# Mutating a minibinder against a Paenibacillus thioesterase

A helix-borne arginine stands out at this site on a Paenibacillus thioesterase, amid a surface rich in glycine, leucine and phenylalanine. A 63-residue minibinder was mutated against the site, with each variant made from and compared with the best design so far, the current lead. All structures and binding outcomes here were computed, with no experimental measurements behind them.

Target sequence: MIEEGCGMMQPVKLFCLPYAGGSSAIYARWKKYIDSSKIELLPVELAGRGARMELPLLDCMDEVVEDVYHTIKDKIGSGPFAFFGYSMGCLVSLELAHQVVQRTGRMPLYMCMAARKAPHLPGRKSPLHTLLPEQFEKEIIKLGGTSPEFFQDAELVRLFVPMLRADLKALETYQFQPKSTRLTCDFSVLGGIQDDITLEELSGWGQYTEGTCTTYQYEGGHFFLNDYSEAIVRHLQQTIEDALRGQKLLHHAALE

Starting binder: MFRFFISLKEEDGRILSVAPDPDDPNKLEIVSEKDGEEDVYIIDKDSEEAKEILREVREKYLS

A model of the two together, with the target as the first chain:
């Protein structure tokens, strides 16, 4: 029934979720590494930034997930789709995947979780979202994702702080609730060797799928994606191609 | 790397992001959008374009 001879199989839709304080624009440079005949790159924009700047910021994970579900629901279509999440985006993508399954019955082909330990593991620190501005800036610099030169421009920092505080509030007040079913797709879990997340904590993501869960490490801290974008995209493309081949083999076997 | 995620209307599109270039601390990475198509380009942080972008950000969001 599938016509491979046309050479135009529908590319896999890859929805990408940002880290706290981020926007869909963090994935813009991935476009040059993507083979668009195989993957349709679909960075997800949260309310209150970028193309959606006019909307109010959301500071509750349930509202964030509901909002982004509505931005993607009509893009999912009937073909295969996948999620990539980075840090906070891992939690958004997990909740989003469950919403898609619950509302449509459609399972993602694959998920990739980067730079975040599994949701059931305890947090380590007092909430960042309540810190006074000077202390907040110091903690954000400690995470390694912020240039000190830009933080010396206090007016530009003020533009960024409300968005980051809203995202951190959603992240820091999030409590994973058990689901009636588990996801069944394979997971990749990516971590930075110098990030404060152990390999054991990364492997905890395996509890969230009946599929395989494979961990990968890169040199670098919490924001290792900035140095490894090409390598990450190559990994995603290869893994998605392998998952498609696995689906085709199971489909043919079932027809026999 | 820290990014300023904005929506700064330009003549034929908008600027969505301004950030230090991860490969060169003297440069900025700009993400622009026109007709739904995003483009990424690099400029010197001391260039007239960079100064104009940052000035427009301050006028729009911090005035």

## Lysine 60 to tyrosine

The predicted effect of lysine 60 to tyrosine on binding was negative. Lys60, in the binder's helix, had no stable contact with the target. The variant could not be placed reliably, so the loss went unexplained.

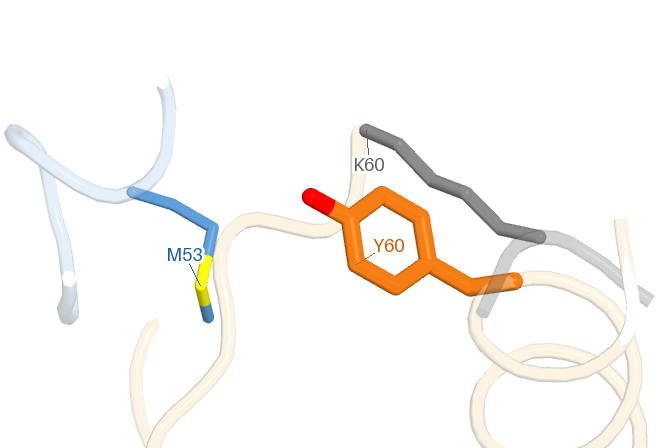
Lysine 60 to tyrosine near target Met53, with the old side chain gray, the new one orange and the target blue. In every panel, a dashed line is a polar contact in that particular model; only those that persist from model to model count as bonds in the text.

## Methionine 1 to glutamine and phenylalanine 5 to glutamine

The variant combining methionine 1 to glutamine and phenylalanine 5 to glutamine was predicted to bind far more strongly, and became the current lead. In the binder's N-terminal loop, Phe5 had covered target residues including Ser23, Ala25 and Ile26, whereas Gln5 hydrogen-bonded to Ser23. Position 1 only grazed the target before and after.

The binder also shifted, moving its Phe2 from target Phe160 to Leu128, Leu164 and Leu168. This hydrophobic seating may have helped, but neither mutation could be credited alone.

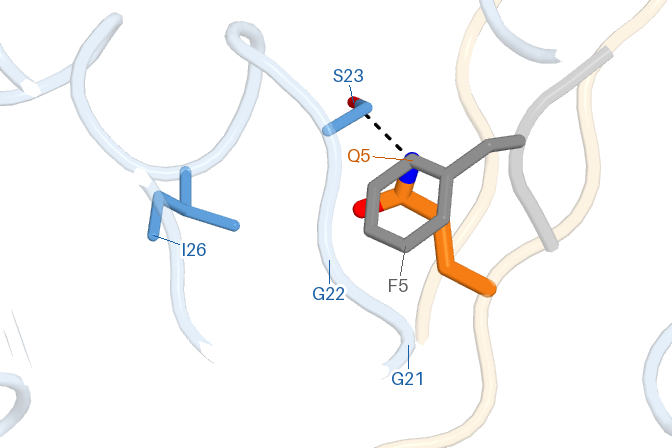
Phenylalanine 5 to glutamine beside target Gly21, Gly22, Ser23 and Ile26, with the old binder laid onto the new pose.

## Glutamine 1 to valine and proline 20 to asparagine

In the model, glutamine 1 to valine with proline 20 to asparagine appeared to weaken binding. Val1 rested more firmly on target Gly144 and Phe223, while binder strand position 20 moved from target Phe151 to Phe150. Binder Ser7 lost its hydrogen bond to target Gly50, and binder Lys9 its salt bridge to target Glu54, perhaps outweighing the closer fit.

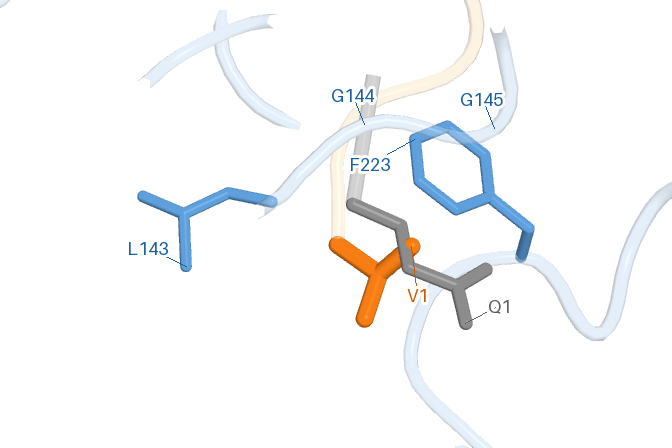
Glutamine 1 to valine beside target Leu143, Gly144, Gly145 and Phe223.

## Glutamate 29 to arginine

With glutamate 29 to arginine, binding was expected to be far poorer. Glu29, on the binder's third strand, had formed a salt bridge with target Arg29. The mutation set two positive charges together, and binder Asp21 also lost its bridge to that target arginine. Replacing attraction with repulsion was the likely cause.

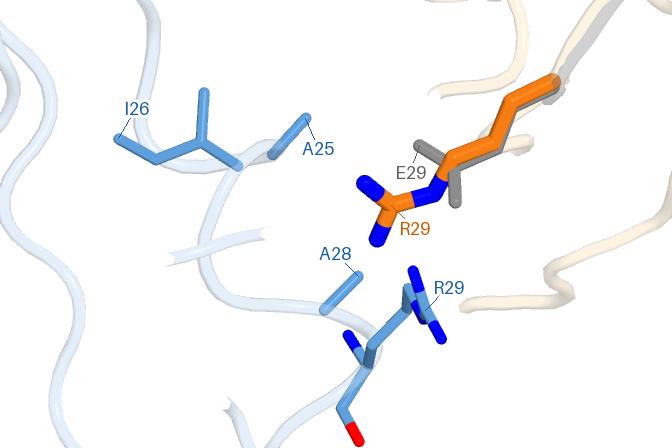
Binder glutamate 29 to arginine beside target Ala25, Ile26, Ala28 and Arg29.

## Phenylalanine 2 to glycine and arginine 58 to glutamine

The computed effect of phenylalanine 2 to glycine with arginine 58 to glutamine was strongly negative. Glycine had no side chain to replace the ring lodged among target Leu128, Ile140, Leu143, Leu164 and Leu168. In the binder's helix, Gln58 gave up salt bridges to target Asp153 and Glu155. Either loss could have been costly.

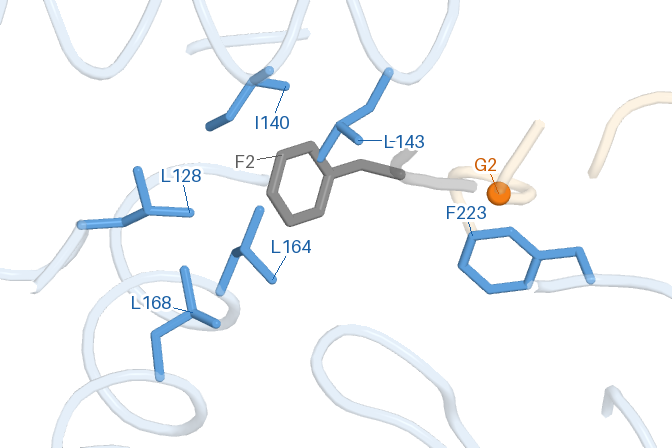
Phenylalanine 2 to glycine among target Leu128, Ile140, Leu143, Leu164 and Leu168.

## Proline 22 to isoleucine

The proline 22 to isoleucine variant was predicted to bind more weakly than the current lead. This loop residue had touched target Arg29 and Asn226; isoleucine kept Asn226 but exchanged Arg29 for Phe223. Contacts elsewhere were both gained and lost, leaving no clear cause.

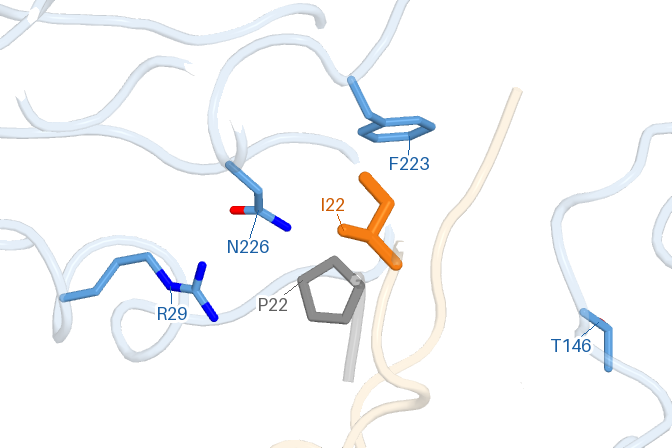
Proline 22 to isoleucine beside target Arg29, Phe223 and Asn226.

## Arginine 3 to tryptophan and leucine 62 to tyrosine

In the model, arginine 3 to tryptophan with leucine 62 to tyrosine left the design much worse at binding. Trp3 retained target Tyr19 and Phe223 and added Gly145. Near the end of the binder's helix, Tyr62 kept leucine's target partners, Glu155 and Leu159, and hydrogen-bonded to their backbones. Binder Ser7 lost its bond to target Gly50, but the contacts hardly explained so large a drop.

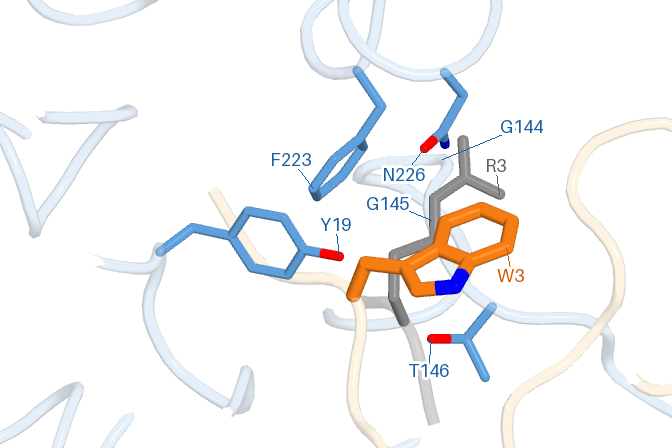
Arginine 3 to tryptophan beside target Tyr19, Gly145 and Phe223.

## Arginine 3 to glycine and phenylalanine 4 to tyrosine

With arginine 3 to glycine and phenylalanine 4 to tyrosine, binding was expected to be poorer. Gly3 made a backbone hydrogen bond to target Tyr19, where arginine had leaned. Phe4 had lain against target Phe150, Phe151, Leu156 and Phe160, while Tyr4 met Ile140, Phe160 and Leu164. Binder Phe2 lost target Leu128, Leu164 and Leu168, suggesting an unfavorable rearrangement of the loop.

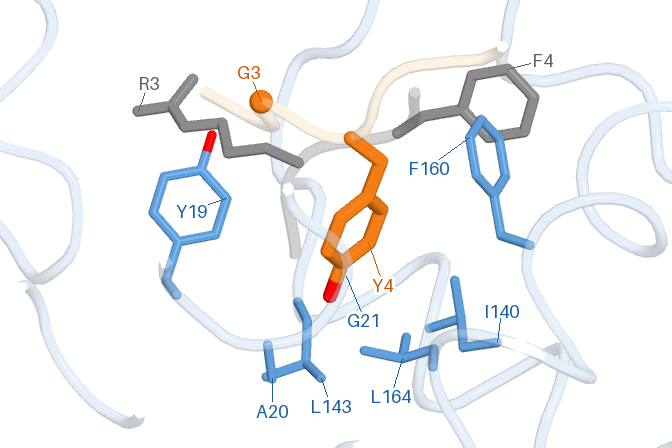
Arginine 3 to glycine and phenylalanine 4 to tyrosine near target Tyr19, Ile140, Phe160 and Leu164.

## Tyrosine 61 to leucine

Tyrosine 61 to leucine had a negative effect on predicted binding. From the binder's helix, the ring had spanned target Met53 and Leu159. Leucine reached only Leu159, and binder Ser7 also lost Met53, so reduced cover of that methionine may have mattered.

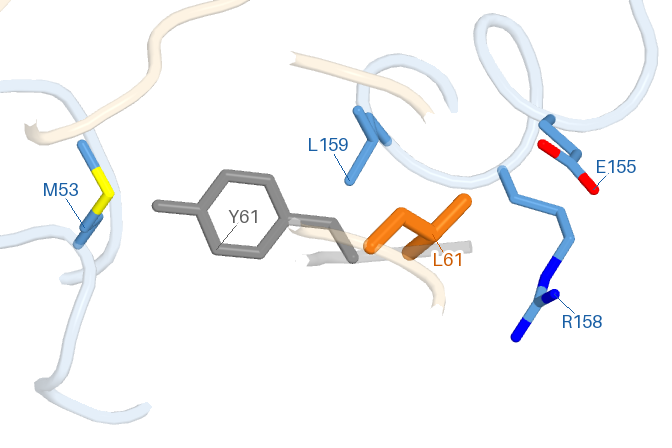
Tyrosine 61 to leucine near target Met53 and Leu159.

## Phenylalanine 4 to tyrosine

The phenylalanine 4 to tyrosine variant was predicted to bind on par with the current lead, and was not kept. Tyr4 hydrogen-bonded to the backbone of target Ile140 and retained Phe151 and Phe160, but left Phe150 and Leu156, apparently an even trade. The earlier paired loss therefore probably involved Gly3, alone or in combination.

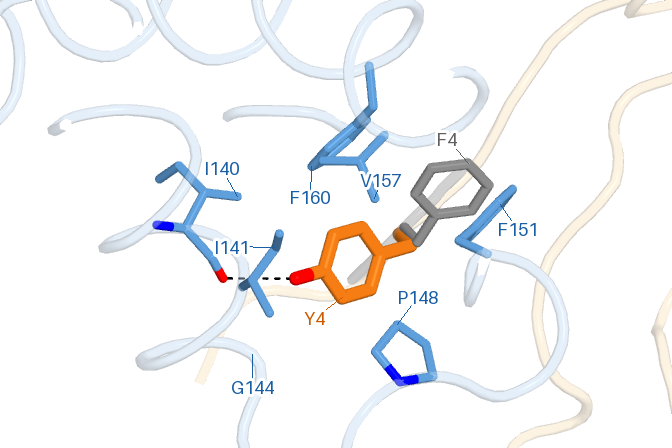
Phenylalanine 4 to tyrosine among target Ile140, Gly144, Phe151 and Phe160.

## Phenylalanine 2 to tyrosine

In the model, phenylalanine 2 to tyrosine appeared to make the design worse at binding. The ring kept target Leu143, Leu164 and Leu168 and gained Ala20, but lost Leu128 and Ile140. Burying a hydroxyl without a hydrogen-bond partner costs energy, a plausible penalty in this oily pocket.

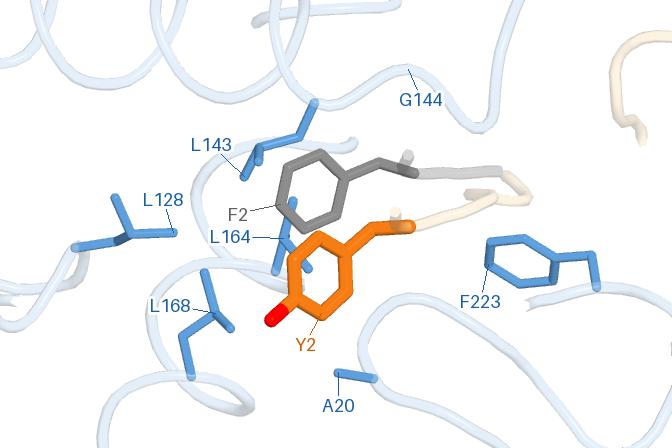
Phenylalanine 2 to tyrosine among target Ala20, Leu128, Leu143, Leu164 and Leu168.

## Glutamine 5 to serine and valine 31 to threonine

With glutamine 5 to serine and valine 31 to threonine, binding was expected to be much poorer. The shorter Ser5 lost the hydrogen bond to target Ser23 and only skimmed the surface. On the binder's third strand, Val31 had covered target Ala25 and Ala28, whereas the more polar threonine kept only Ala28. Both mutations may have loosened the hold on this stretch.

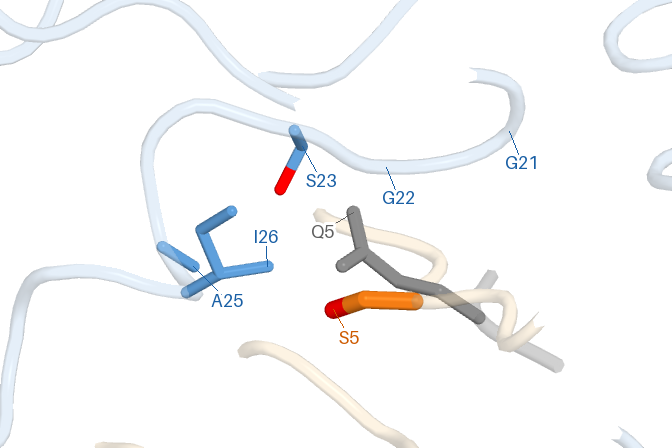
Glutamine 5 to serine beside target Gly21, Ser23, Ala25 and Ile26.

## Phenylalanine 2 to isoleucine and valine 31 to leucine

The predicted effect of phenylalanine 2 to isoleucine with valine 31 to leucine was strongly negative. The original residues had met the target's leucine-rich pocket and its Ala25 and Ala28, respectively. Both replacements were hydrophobic but differently shaped; without a dependable pose, any misfit remained conjecture.

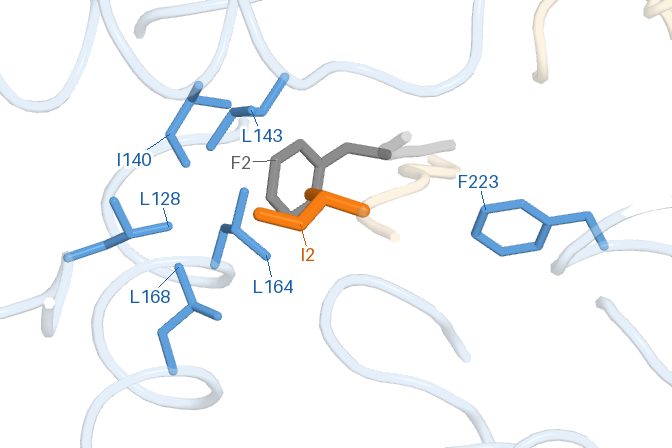
Phenylalanine 2 to isoleucine with target Leu128, Ile140, Leu143, Leu164 and Leu168.

## Leucine 54 to tyrosine

The leucine 54 to tyrosine variant was predicted to bind about as well as the current lead, which stayed in place. Both side chains reached target Phe150 and Leu156 from the binder's helix, so the ring apparently added little.

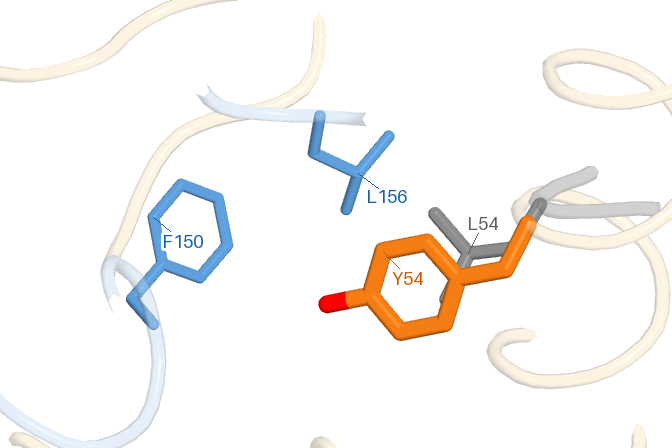
Leucine 54 to tyrosine beside target Phe150 and Leu156.

## Phenylalanine 2 to methionine

In the model, phenylalanine 2 to methionine left the design better at binding, and this variant became the current lead. Of the ring's target partners, Met2 kept only Leu143, adding a backbone-to-backbone hydrogen bond with it and settling against Tyr19 and Phe223. Binder Gln1 gained contact with target Gly144 and Gly145 and a backbone hydrogen bond to Asn226. A flexible, unbranched side chain may have let the loop lie closer while staying nonpolar.

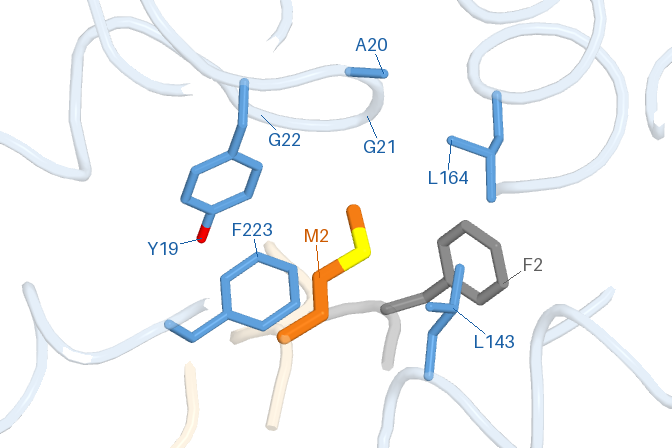
Phenylalanine 2 to methionine among target Tyr19, Leu143, Leu164 and Phe223.

## Glutamine 5 to phenylalanine and proline 22 to threonine

With glutamine 5 to phenylalanine and proline 22 to threonine, binding was expected to be better, and both mutations entered the current lead. The restored Phe5 gave up the hydrogen bond to target Ser23 but offered a nonpolar face to Ala25 and Ile26. Thr22 hydrogen-bonded to target Arg29, which proline had merely touched. Either could have driven the gain, and glutamine at position 5 was evidently dispensable in this background.

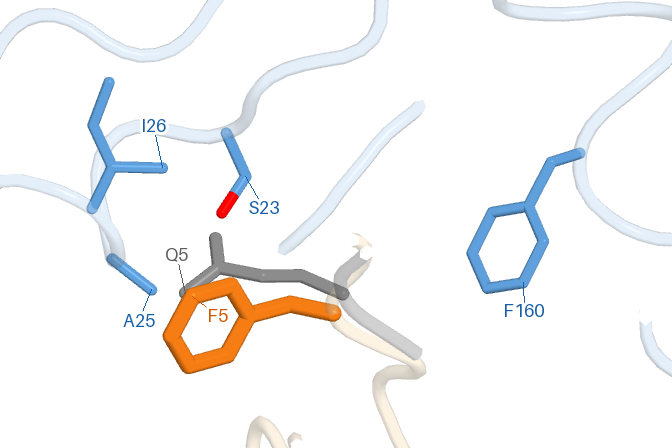
Glutamine 5 to phenylalanine beside target Ser23, Ala25, Ile26 and Phe160.

## Leucine 28 to serine

The computed effect of leucine 28 to serine on binding was negative. Leu28, on the binder's third strand, had rested against target Phe150, while the small, polar serine found no lasting partner. Uncovering that ring probably hurt, though binder Met2 also lost its hold on target Leu143.

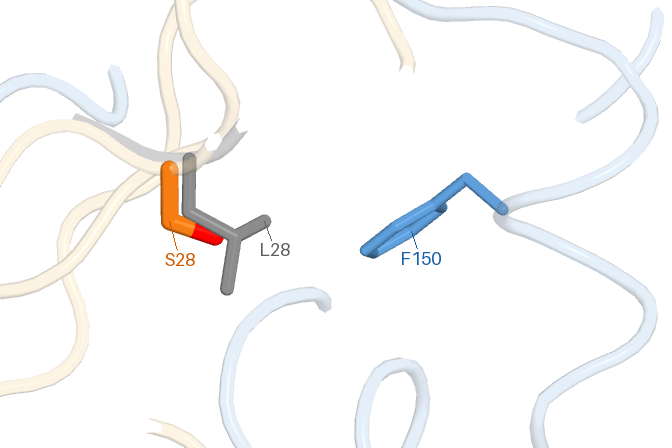
Leucine 28 to serine beside target Phe150.

## Glutamine 1 to methionine and methionine 2 to phenylalanine

The variant pairing glutamine 1 to methionine with methionine 2 to phenylalanine was predicted to bind more weakly than the current lead. Position 1 moved from target Gly144 to Gly145, keeping its backbone bond to Asn226. Phe2 gained target Ala20 and Leu164 but lost the packing and backbone bond with Leu143, consistent with the earlier preference for Met2, although this pair did not isolate it.

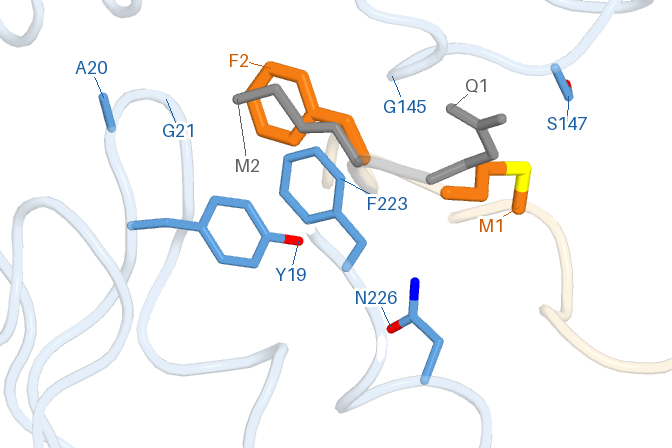
Glutamine 1 to methionine and methionine 2 to phenylalanine near target Tyr19, Gly145, Phe223 and Asn226.

## The final design

The best design carried glutamine at position 1, methionine at 2 and threonine at 22, with position 5 back to its original phenylalanine. It was predicted to bind far better than the start, with a confidently modelled interface.

Final binder: QMRFFISLKEEDGRILSVAPDTDDPNKLEIVSEKDGEEDVYIIDKDSEEAKEILREVREKYLS

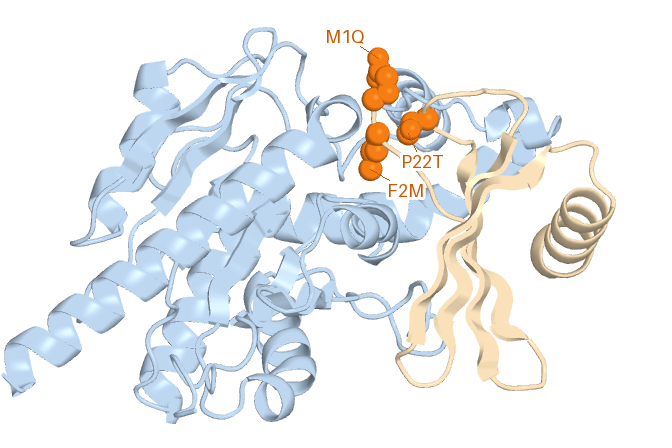
The final complex, with the target pale blue, the binder pale orange and side chains that differ from the start as orange spheres.

## What this target wants from a binder

The predictions favored an N-terminal loop hydrogen-bonded through its backbone to target Tyr19, Leu143, Gly145 and Asn226. At binder position 2, flexible methionine outdid phenylalanine, which outdid tyrosine. Position 4 accepted either phenylalanine or tyrosine against target Phe160.

Around target Arg29, they favored acidic or hydrogen-bonding partners: binder Glu29 most clearly, accompanied by Asp21 and Thr22. Hydrophobic cover completed the interface, with binder Leu28 on target Phe150, binder Tyr61 on target Leu159, and binder Phe5 and Val31 around target Ala25.

The predictions argued against a positive charge at binder position 29, serine at 28, isoleucine at 22, leucine at 61 and, without a structural explanation, tyrosine at 60. Glycine at 2 or 3 and replacements for Val31 fared poorly too, but were tested only alongside other mutations. Extra aromatic bulk brought no predicted gain, even where it added contacts.